Mutating a minibinder against a Pedobacter four-helix bundle

A tyrosine stood out on the target's binding surface, offering both an aromatic ring to pack against and a hydroxyl for hydrogen bonding amid largely nonpolar neighbours. The target was a four-helix bundle protein from Pedobacter, possibly just one domain of it, and the binder was a 93-residue minibinder.

Target sequence: MIELFSLSNQIKKAADSVNLNIAKGCMGQSKAEFKRLLTYSVRSGLEVVSCLFMASSRNYITELEFKRLYSEYEQLCKMISKLKASL

Starting binder: DEEEIEIRIEVAKLLKDFAKLNIESADLLIDVLDEILDDADDDDDDDDDDDDEKFKKAAKAHKKGLKEMKEGGDDLIDALDDRLDYLKDLLDA

The two are predicted to dock like this:
Amino acid sequence: MIELFSLSNQIKKAADSVNLNIAKGCMGQSKAEFKRLLTYSVRSGLEVVSCLFMASSRNYITELEFKRLYSEYEQLCKMISKLKASL
Amino acid sequence: DEEEIEIRIEVAKLLKDFAKLNIESADLLIDVLDEILDDADDDDDDDDDDDDEKFKKAAKAHKKGLKEMKEGGDDLIDALDDRLDYLKDLLDA
């Protein structure tokens, strides 16, 4: 139970950080800010995935639920890397 | 130019997809917390003590935090939808 509370805190912090970058007005700025936002989003996604892995290891969520979300995060991270290379 | 607009569209789409995944992740943990809270409420209250109340209060606080995470994600998606509409109109102009 205490591990679940720690994981929920970590996931919220990762998501709040993305919202903070939007509040800094990154949507209309430069390519350099796009690259920083994309990099930050990947870091946030890896933190979420790590928390989901731990939740699955503790049987809070099913392995199927974890593997589906992990695959989607991984695919997004690959697309981001490709987009950053084109900037 | 059109290439710049297309890049901004792709950035917005990728950020929107991250927000959706983060919301799904919060939902999974909210469901776990709801089951835990439902089990605690269905007890006969034979073991009603201060530790049990502290646990329920902590679980509700974490559920509230996950709900705030979802609200932030929903707000981000709405903003990105508006931006995508604007960018697509620019591309068609």

All structures here were computed rather than measured, and every verdict on binding is a prediction drawn from a modelled interface.

The binder's first helix initially ran along the target from Leu87, past Tyr73, to Met1, while its second helix covered the target's stretch from Met1 to Ile22. Each mutant was made from the best design so far and compared with it. Mutations always refer to the binder.

1. Met69Ile was predicted to destabilize the complex greatly. In the second helix, the methionine had rested against the target's Ile11, Lys12 and Ala15, whereas the mutant could not be placed reliably on the target. Isoleucine is shorter and branches next to the backbone, so it probably could not follow the same surface.

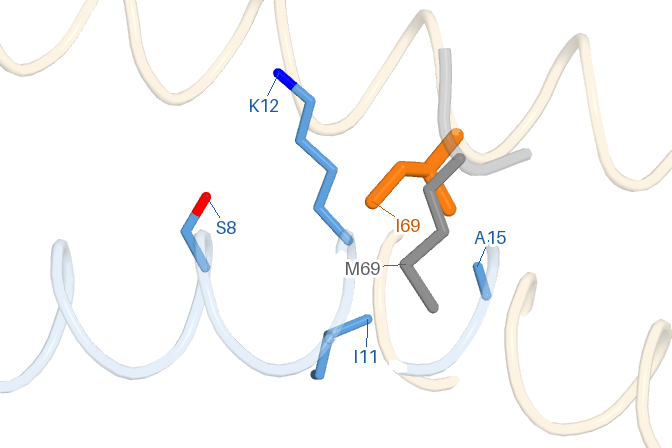
Met69Ile beside target Ser8, Ile11, Lys12 and Ala15, with the old side chain gray, the new one orange and target residues blue. These views use one predicted model apiece and draw its polar contacts as dashes; only those that persist from model to model count as bonds in the text.

2. Glu24Trp was predicted to destabilize the complex. This first-helix glutamate had formed a salt bridge with target Arg68, although it also lay near the like-charged Glu72. No dependable binding arrangement emerged with tryptophan, suggesting that the ion pair was worth more than relief from repulsion, or that the large ring fitted poorly.

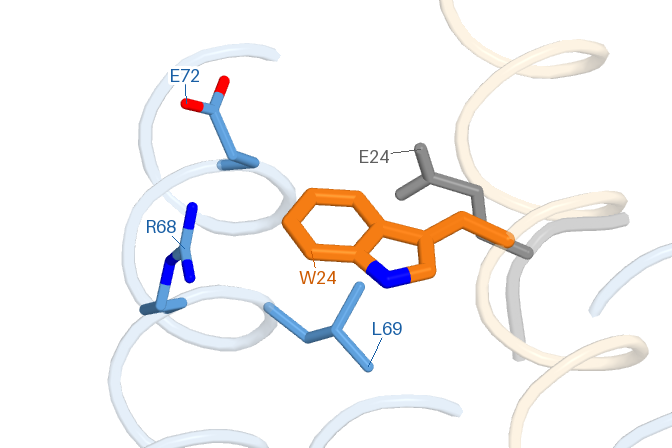
Glu24Trp with target Arg68, Leu69 and Glu72.

3. For His62Ala, the prediction was a strongly destabilized complex. From the second helix, the histidine had leaned on target Phe5 and hydrogen-bonded to its backbone and to Ser8. A methyl group can make neither bond and covers far less surface, which may explain why the mutant's position on the target was uncertain.

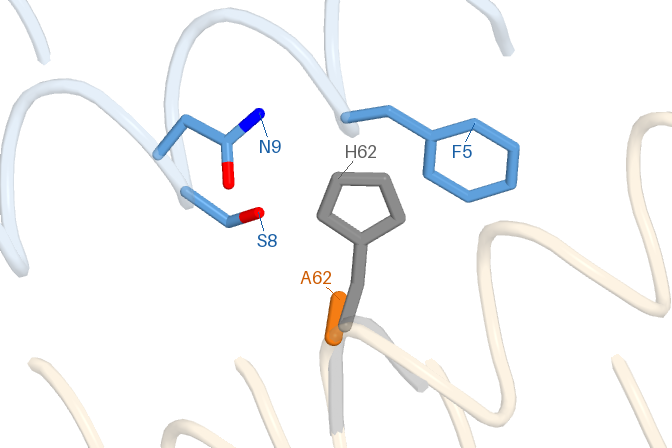
His62Ala, laid onto the earlier design's pose, with target Phe5, Ser8 and Asn9.

4. Asn22His was predicted to stabilize the complex. Midway along the first helix, the asparagine had hydrogen-bonded to target Tyr73. Histidine also bonded to that tyrosine, added hydrogen bonds to target Asn19 and the Ala15 backbone, and packed against Ala15 and Tyr73, while contacts shifted near the start of the helix. A flat ring with polar nitrogens seemed well suited to this partly polar spot. This mutant became the best design so far.

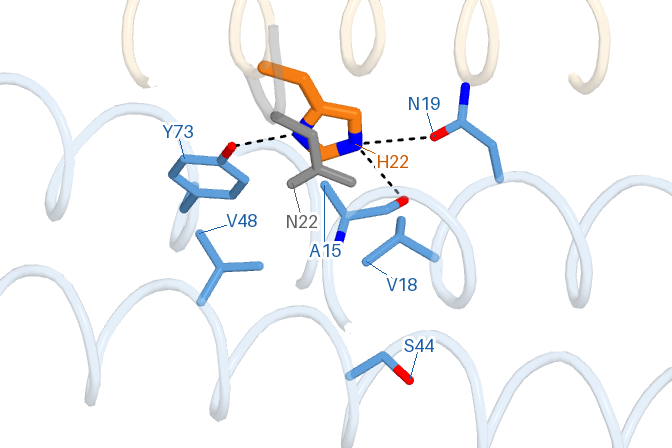
Asn22His among target Ala15, Val18, Asn19, Ser44, Val48 and Tyr73.

5. Leu14Met was predicted to destabilize the complex. The first-helix leucine had only grazed the target's Leu76, Met79, Ile80 and Leu83, and methionine settled more firmly against the last three. Elsewhere, binder Ile7 and Arg8 changed partners, and binder Val11 and Leu15 lost contacts with target Cys26 and Asn19, respectively. Closer local packing did not pay off, and these mixed changes offered no clear reason why.

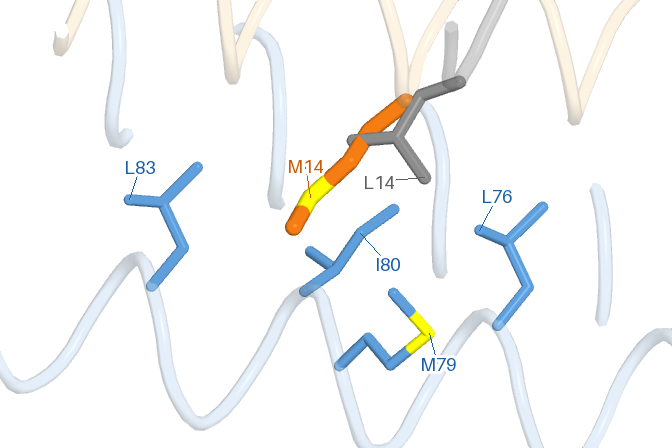
Leu14Met with target Leu76, Met79, Ile80 and Leu83.

6. Glu10Asp + Leu28Gln was predicted to destabilize the complex severely. In the first helix, Glu10 had lain against target Leu83, and Leu28 against target Ile61 and Glu65. The mutant had no trustworthy placement. Shortening one side chain and making the other polar could each have weakened nonpolar contact, but their effects could not be separated.

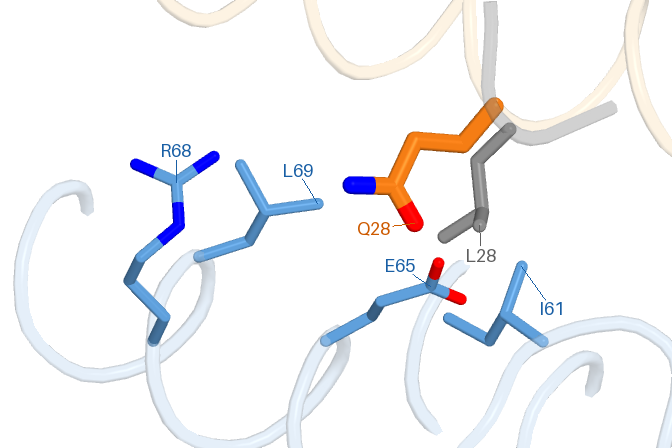
Leu28Gln with target Ile61, Glu65, Arg68 and Leu69.

7. With His22Ile, the complex was predicted to be greatly destabilized. Isoleucine's side chain could not reproduce the histidine's hydrogen bonds to target Ala15, Asn19 and Tyr73, and the binding arrangement became uncertain. Together with the earlier asparagine, this suggested that position 22 needed hydrogen-bonding ability, which nonpolar bulk could not replace.

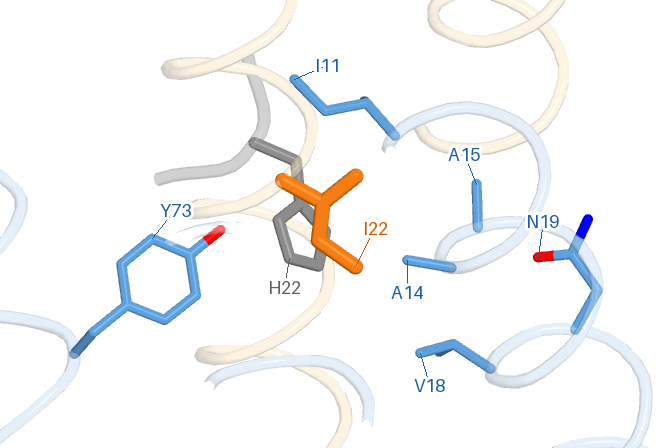
His22Ile among target Ile11, Ala14, Ala15, Val18, Asn19 and Tyr73.

8. Arg8Tyr + Glu24Tyr was predicted to destabilize the complex sharply. Near the start of the first helix, Arg8 had touched target Cys26 and hydrogen-bonded to its backbone, while Glu24 had paired with target Arg68. The mutant gave no reliable model of binding. An aromatic at position 24 had again accompanied a loss, although the arginine's replacement may have contributed too.

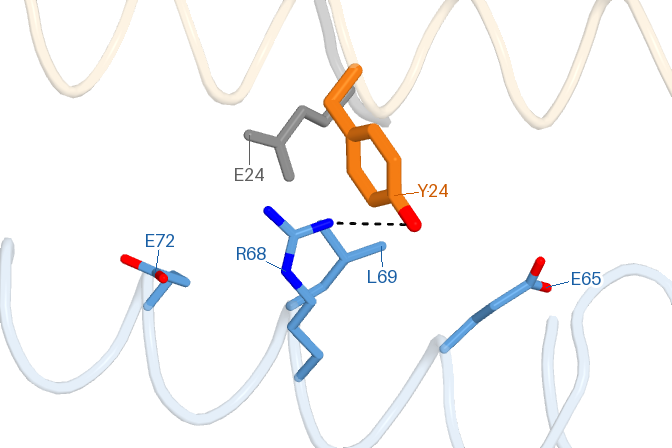
Glu24Tyr with target Glu65, Arg68, Leu69 and Glu72.

9. A large predicted destabilization followed from Asp17Gln + Phe18Arg. In the first helix, Asp17 had touched target Leu76, and Phe18 had nestled among the target's Val18, Ile22, Tyr73, Leu76 and Ile80. The mutant could not be positioned with confidence. Burying a charge among those nonpolar groups was a plausible cause, but neither mutation was tried alone.

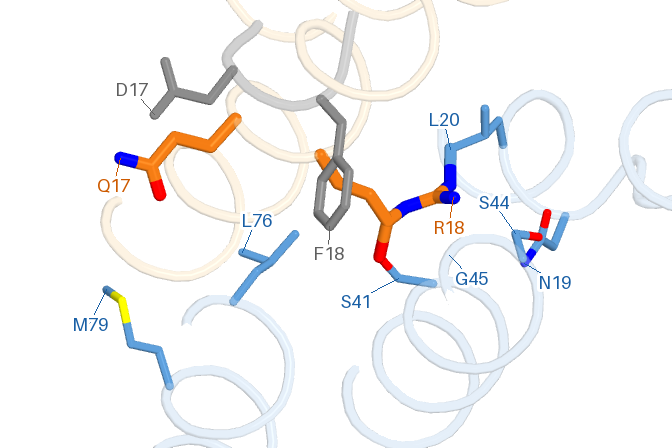
Asp17Gln + Phe18Arg with target Asn19, Leu20, Ser41, Ser44, Gly45, Leu76 and Met79.

10. Leu29Phe was predicted to stabilize the complex. Late in the first helix, leucine had contacted only target Ser8. Phenylalanine kept that contact and reached the target's Leu4, Leu7, Ile11, Leu52 and Ala55, apparently filling a hydrophobic hollow that leucine had left underused. Farther off, binder Arg8 and Val11 came against target Phe34, while binder Leu15 let go of target Asn19. The mutation was carried forward.

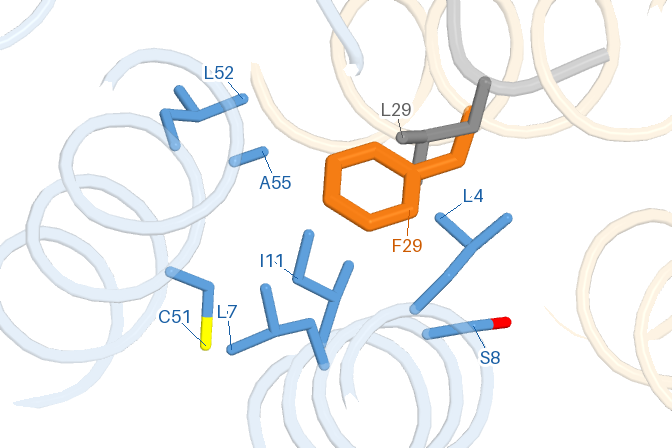
Leu29Phe among target Leu4, Leu7, Ser8, Ile11, Cys51, Leu52 and Ala55.

11. Leu33Tyr left the predicted stability about the same. One helical turn beyond position 29, tyrosine preserved the leucine's packing against target Leu4 and Phe5 and added a hydrogen bond to target Ser8. Binder His62 gained a bond to target Asn9, but binder Ala59 lost touch with Phe5. The gains and losses may have cancelled, and leucine stayed.

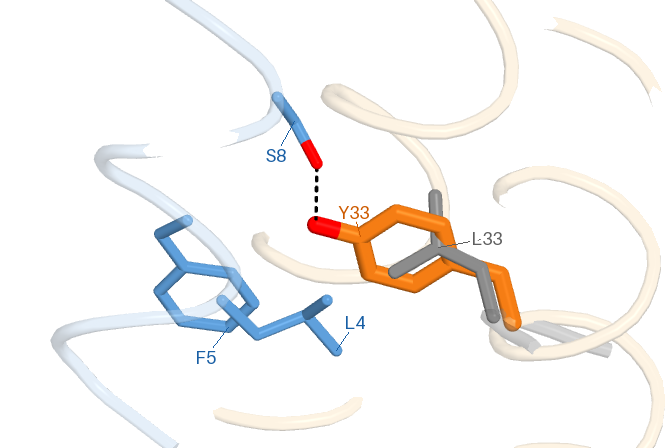
Leu33Tyr with target Leu4, Phe5 and Ser8.

12. The pair Ala19Ile + Gly73Ser was predicted to stabilize the complex. Ala19, in the first helix, had made no lasting target contact, and Gly73, in the second, had only brushed target Asn19. Isoleucine now reached target Ile22, serine hydrogen-bonded to Asn19, and binder Leu66 came against target Lys12. Each new side chain matched its partner's chemistry, but the credit could not be divided. Both were kept.

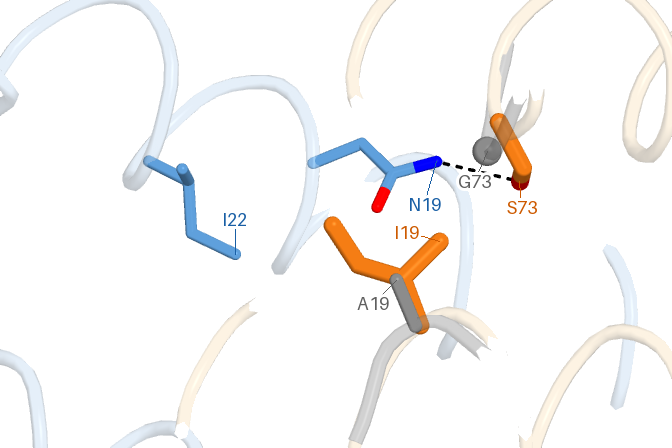
Ala19Ile + Gly73Ser with target Asn19 and Ile22.

13. Gly65Asp was predicted to be roughly neutral. The second-helix glycine had scarcely met target Lys12, and aspartate lay against it without forming a salt bridge. Bringing opposite charges near each other was apparently not enough, so glycine remained.

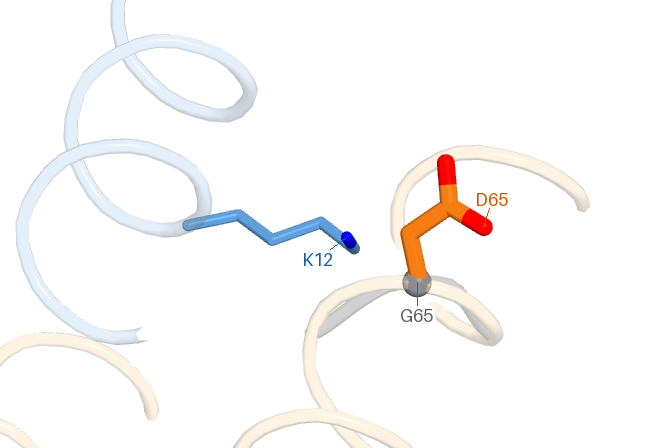
Gly65Asp beside target Lys12.

14. Leu21Lys made little difference to predicted stability. Like the first-helix leucine, lysine packed against target Glu72, Tyr73 and Leu76 and held a backbone hydrogen bond to Tyr73. It added a salt bridge with Glu72 but also approached the positive target Arg68. Its long hydrocarbon stem probably stood in for leucine while attraction and repulsion offset each other. Leucine was retained.

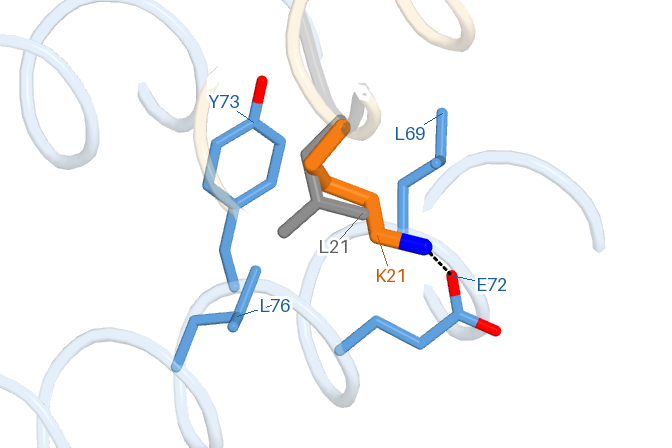
Leu21Lys with target Leu69, Glu72, Tyr73 and Leu76.

15. Leu21Ile was predicted to destabilize the complex. Isoleucine still touched target Glu72 and Tyr73, but lost Leu76 and the backbone bond to Tyr73. The neighbouring binder His22 also lost its packing and hydrogen bonds with that tyrosine. Since leucine and lysine both served here, branching next to the backbone was the likely problem.

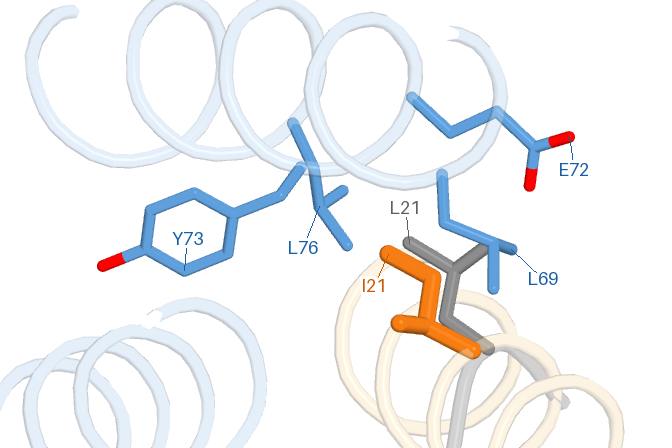
Leu21Ile with target Leu69, Glu72, Tyr73 and Leu76.

16. Glu4Lys was predicted to leave the complex about as stable as before. At the tip of the first helix, glutamate had only skimmed target Gln29, and lysine found no persistent partner. Charge seemed to matter little this far out, and the mutation was not kept.

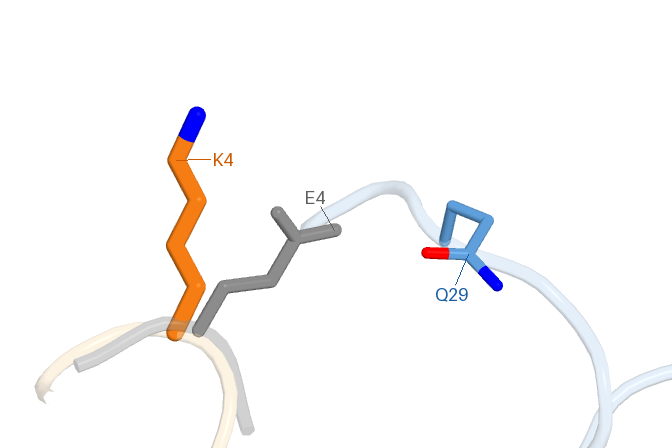
Glu4Lys near target Gln29.

17. Phe18Met was predicted to stabilize the complex. The ring had by now been lying against target Ser41, Tyr73, Leu76 and Ile80. Methionine kept Tyr73 and Leu76, gave up the others and reached target Gly45, while binder His62 regained its hydrogen bond to the target's Phe5 backbone. A flexible nonpolar chain may have let the helices seat better, though the contacts alone did not establish this. The mutant became the best design so far.

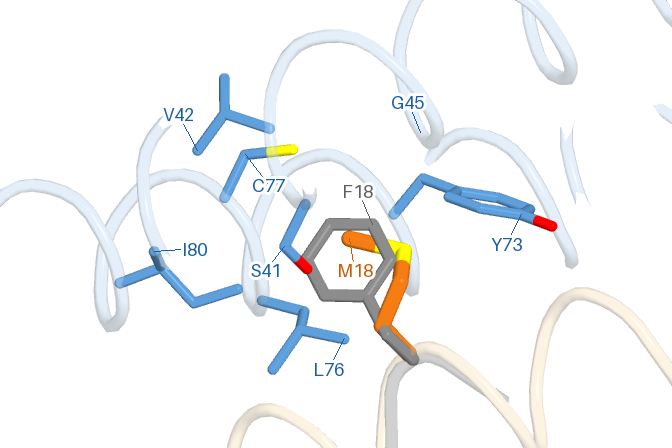
Phe18Met among target Ser41, Val42, Gly45, Tyr73, Leu76, Cys77 and Ile80.

18. Glu10Ile brought no appreciable change in predicted stability. Both side chains rested on target Leu83, so the glutamate's hydrocarbon portion may already have supplied what this contact needed. Glutamate stayed.

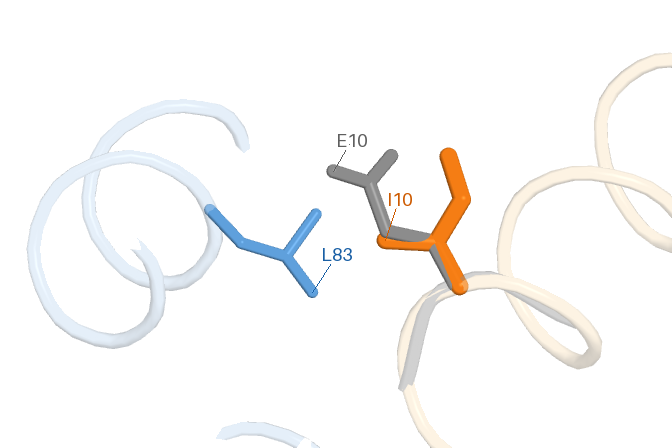
Glu10Ile beside target Leu83.

19. Met18Ile + Ile19Val was predicted to destabilize the complex greatly. Met18 had fitted against target Gly45, Tyr73 and Leu76, and Ile19 against target Ile22, but the mutant's placement was unreliable. Branching at position 18 or shorter reach at position 19 could have been responsible, even though both remained hydrophobic.

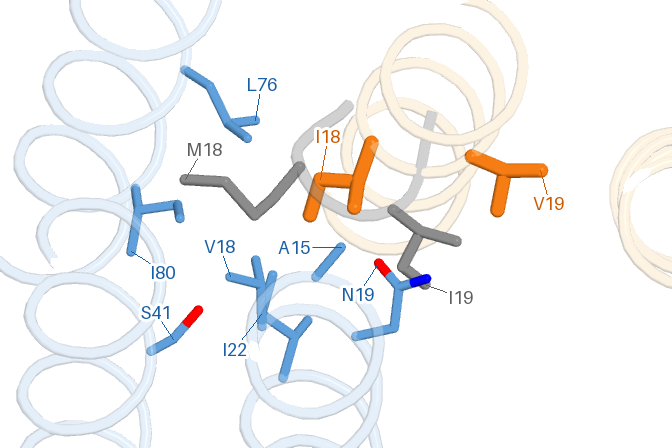
Met18Ile + Ile19Val with target Ala15, Val18, Asn19, Ile22, Ser41, Leu76 and Ile80.

The best design overall was mutant 17, carrying Phe18Met + Ala19Ile + Asn22His + Leu29Phe + Gly73Ser. Its complex was confidently modelled and predicted to be far more stable than the starting one.

Final binder: DEEEIEIRIEVAKLLKDMIKLHIESADLFIDVLDEILDDADDDDDDDDDDDDEKFKKAAKAHKKGLKEMKEGSDDLIDALDDRLDYLKDLLDA

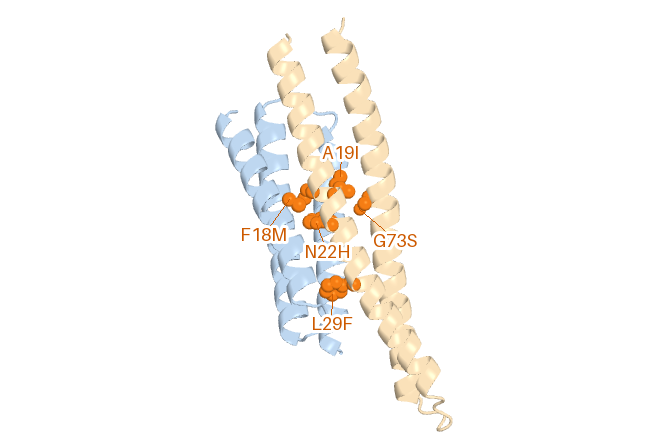
The whole final complex, with the target pale blue, the binder pale orange and side chains that differ from the start as orange spheres.

Around target Tyr73, the predictions favored a flexible nonpolar methionine at binder position 18, a chain unbranched near the backbone at 21, and histidine at 22, which finally hydrogen-bonded to target Ser44 and Tyr73. They favored phenylalanine at binder position 29 for the hollow lined by target Leu4, Leu7 and Ile11, and, as a pair, binder Ile19 and Ser73 facing target Ile22 and Asn19. They also supported keeping binder Leu14 near target Leu83, Glu24 opposite target Arg68, His62 against target Phe5 and Met69 against target Ala15.

The predictions argued against isoleucine at binder positions 21, 22 and 69, aromatics at 24 and alanine at 62. Arginine or isoleucine at 18 was also suspect, though each was tried only alongside another mutation. New charges at binder positions 4, 21 and 65 earned little, whereas the predicted gains came with side chains that matched the shape and hydrogen-bonding needs of the target surface.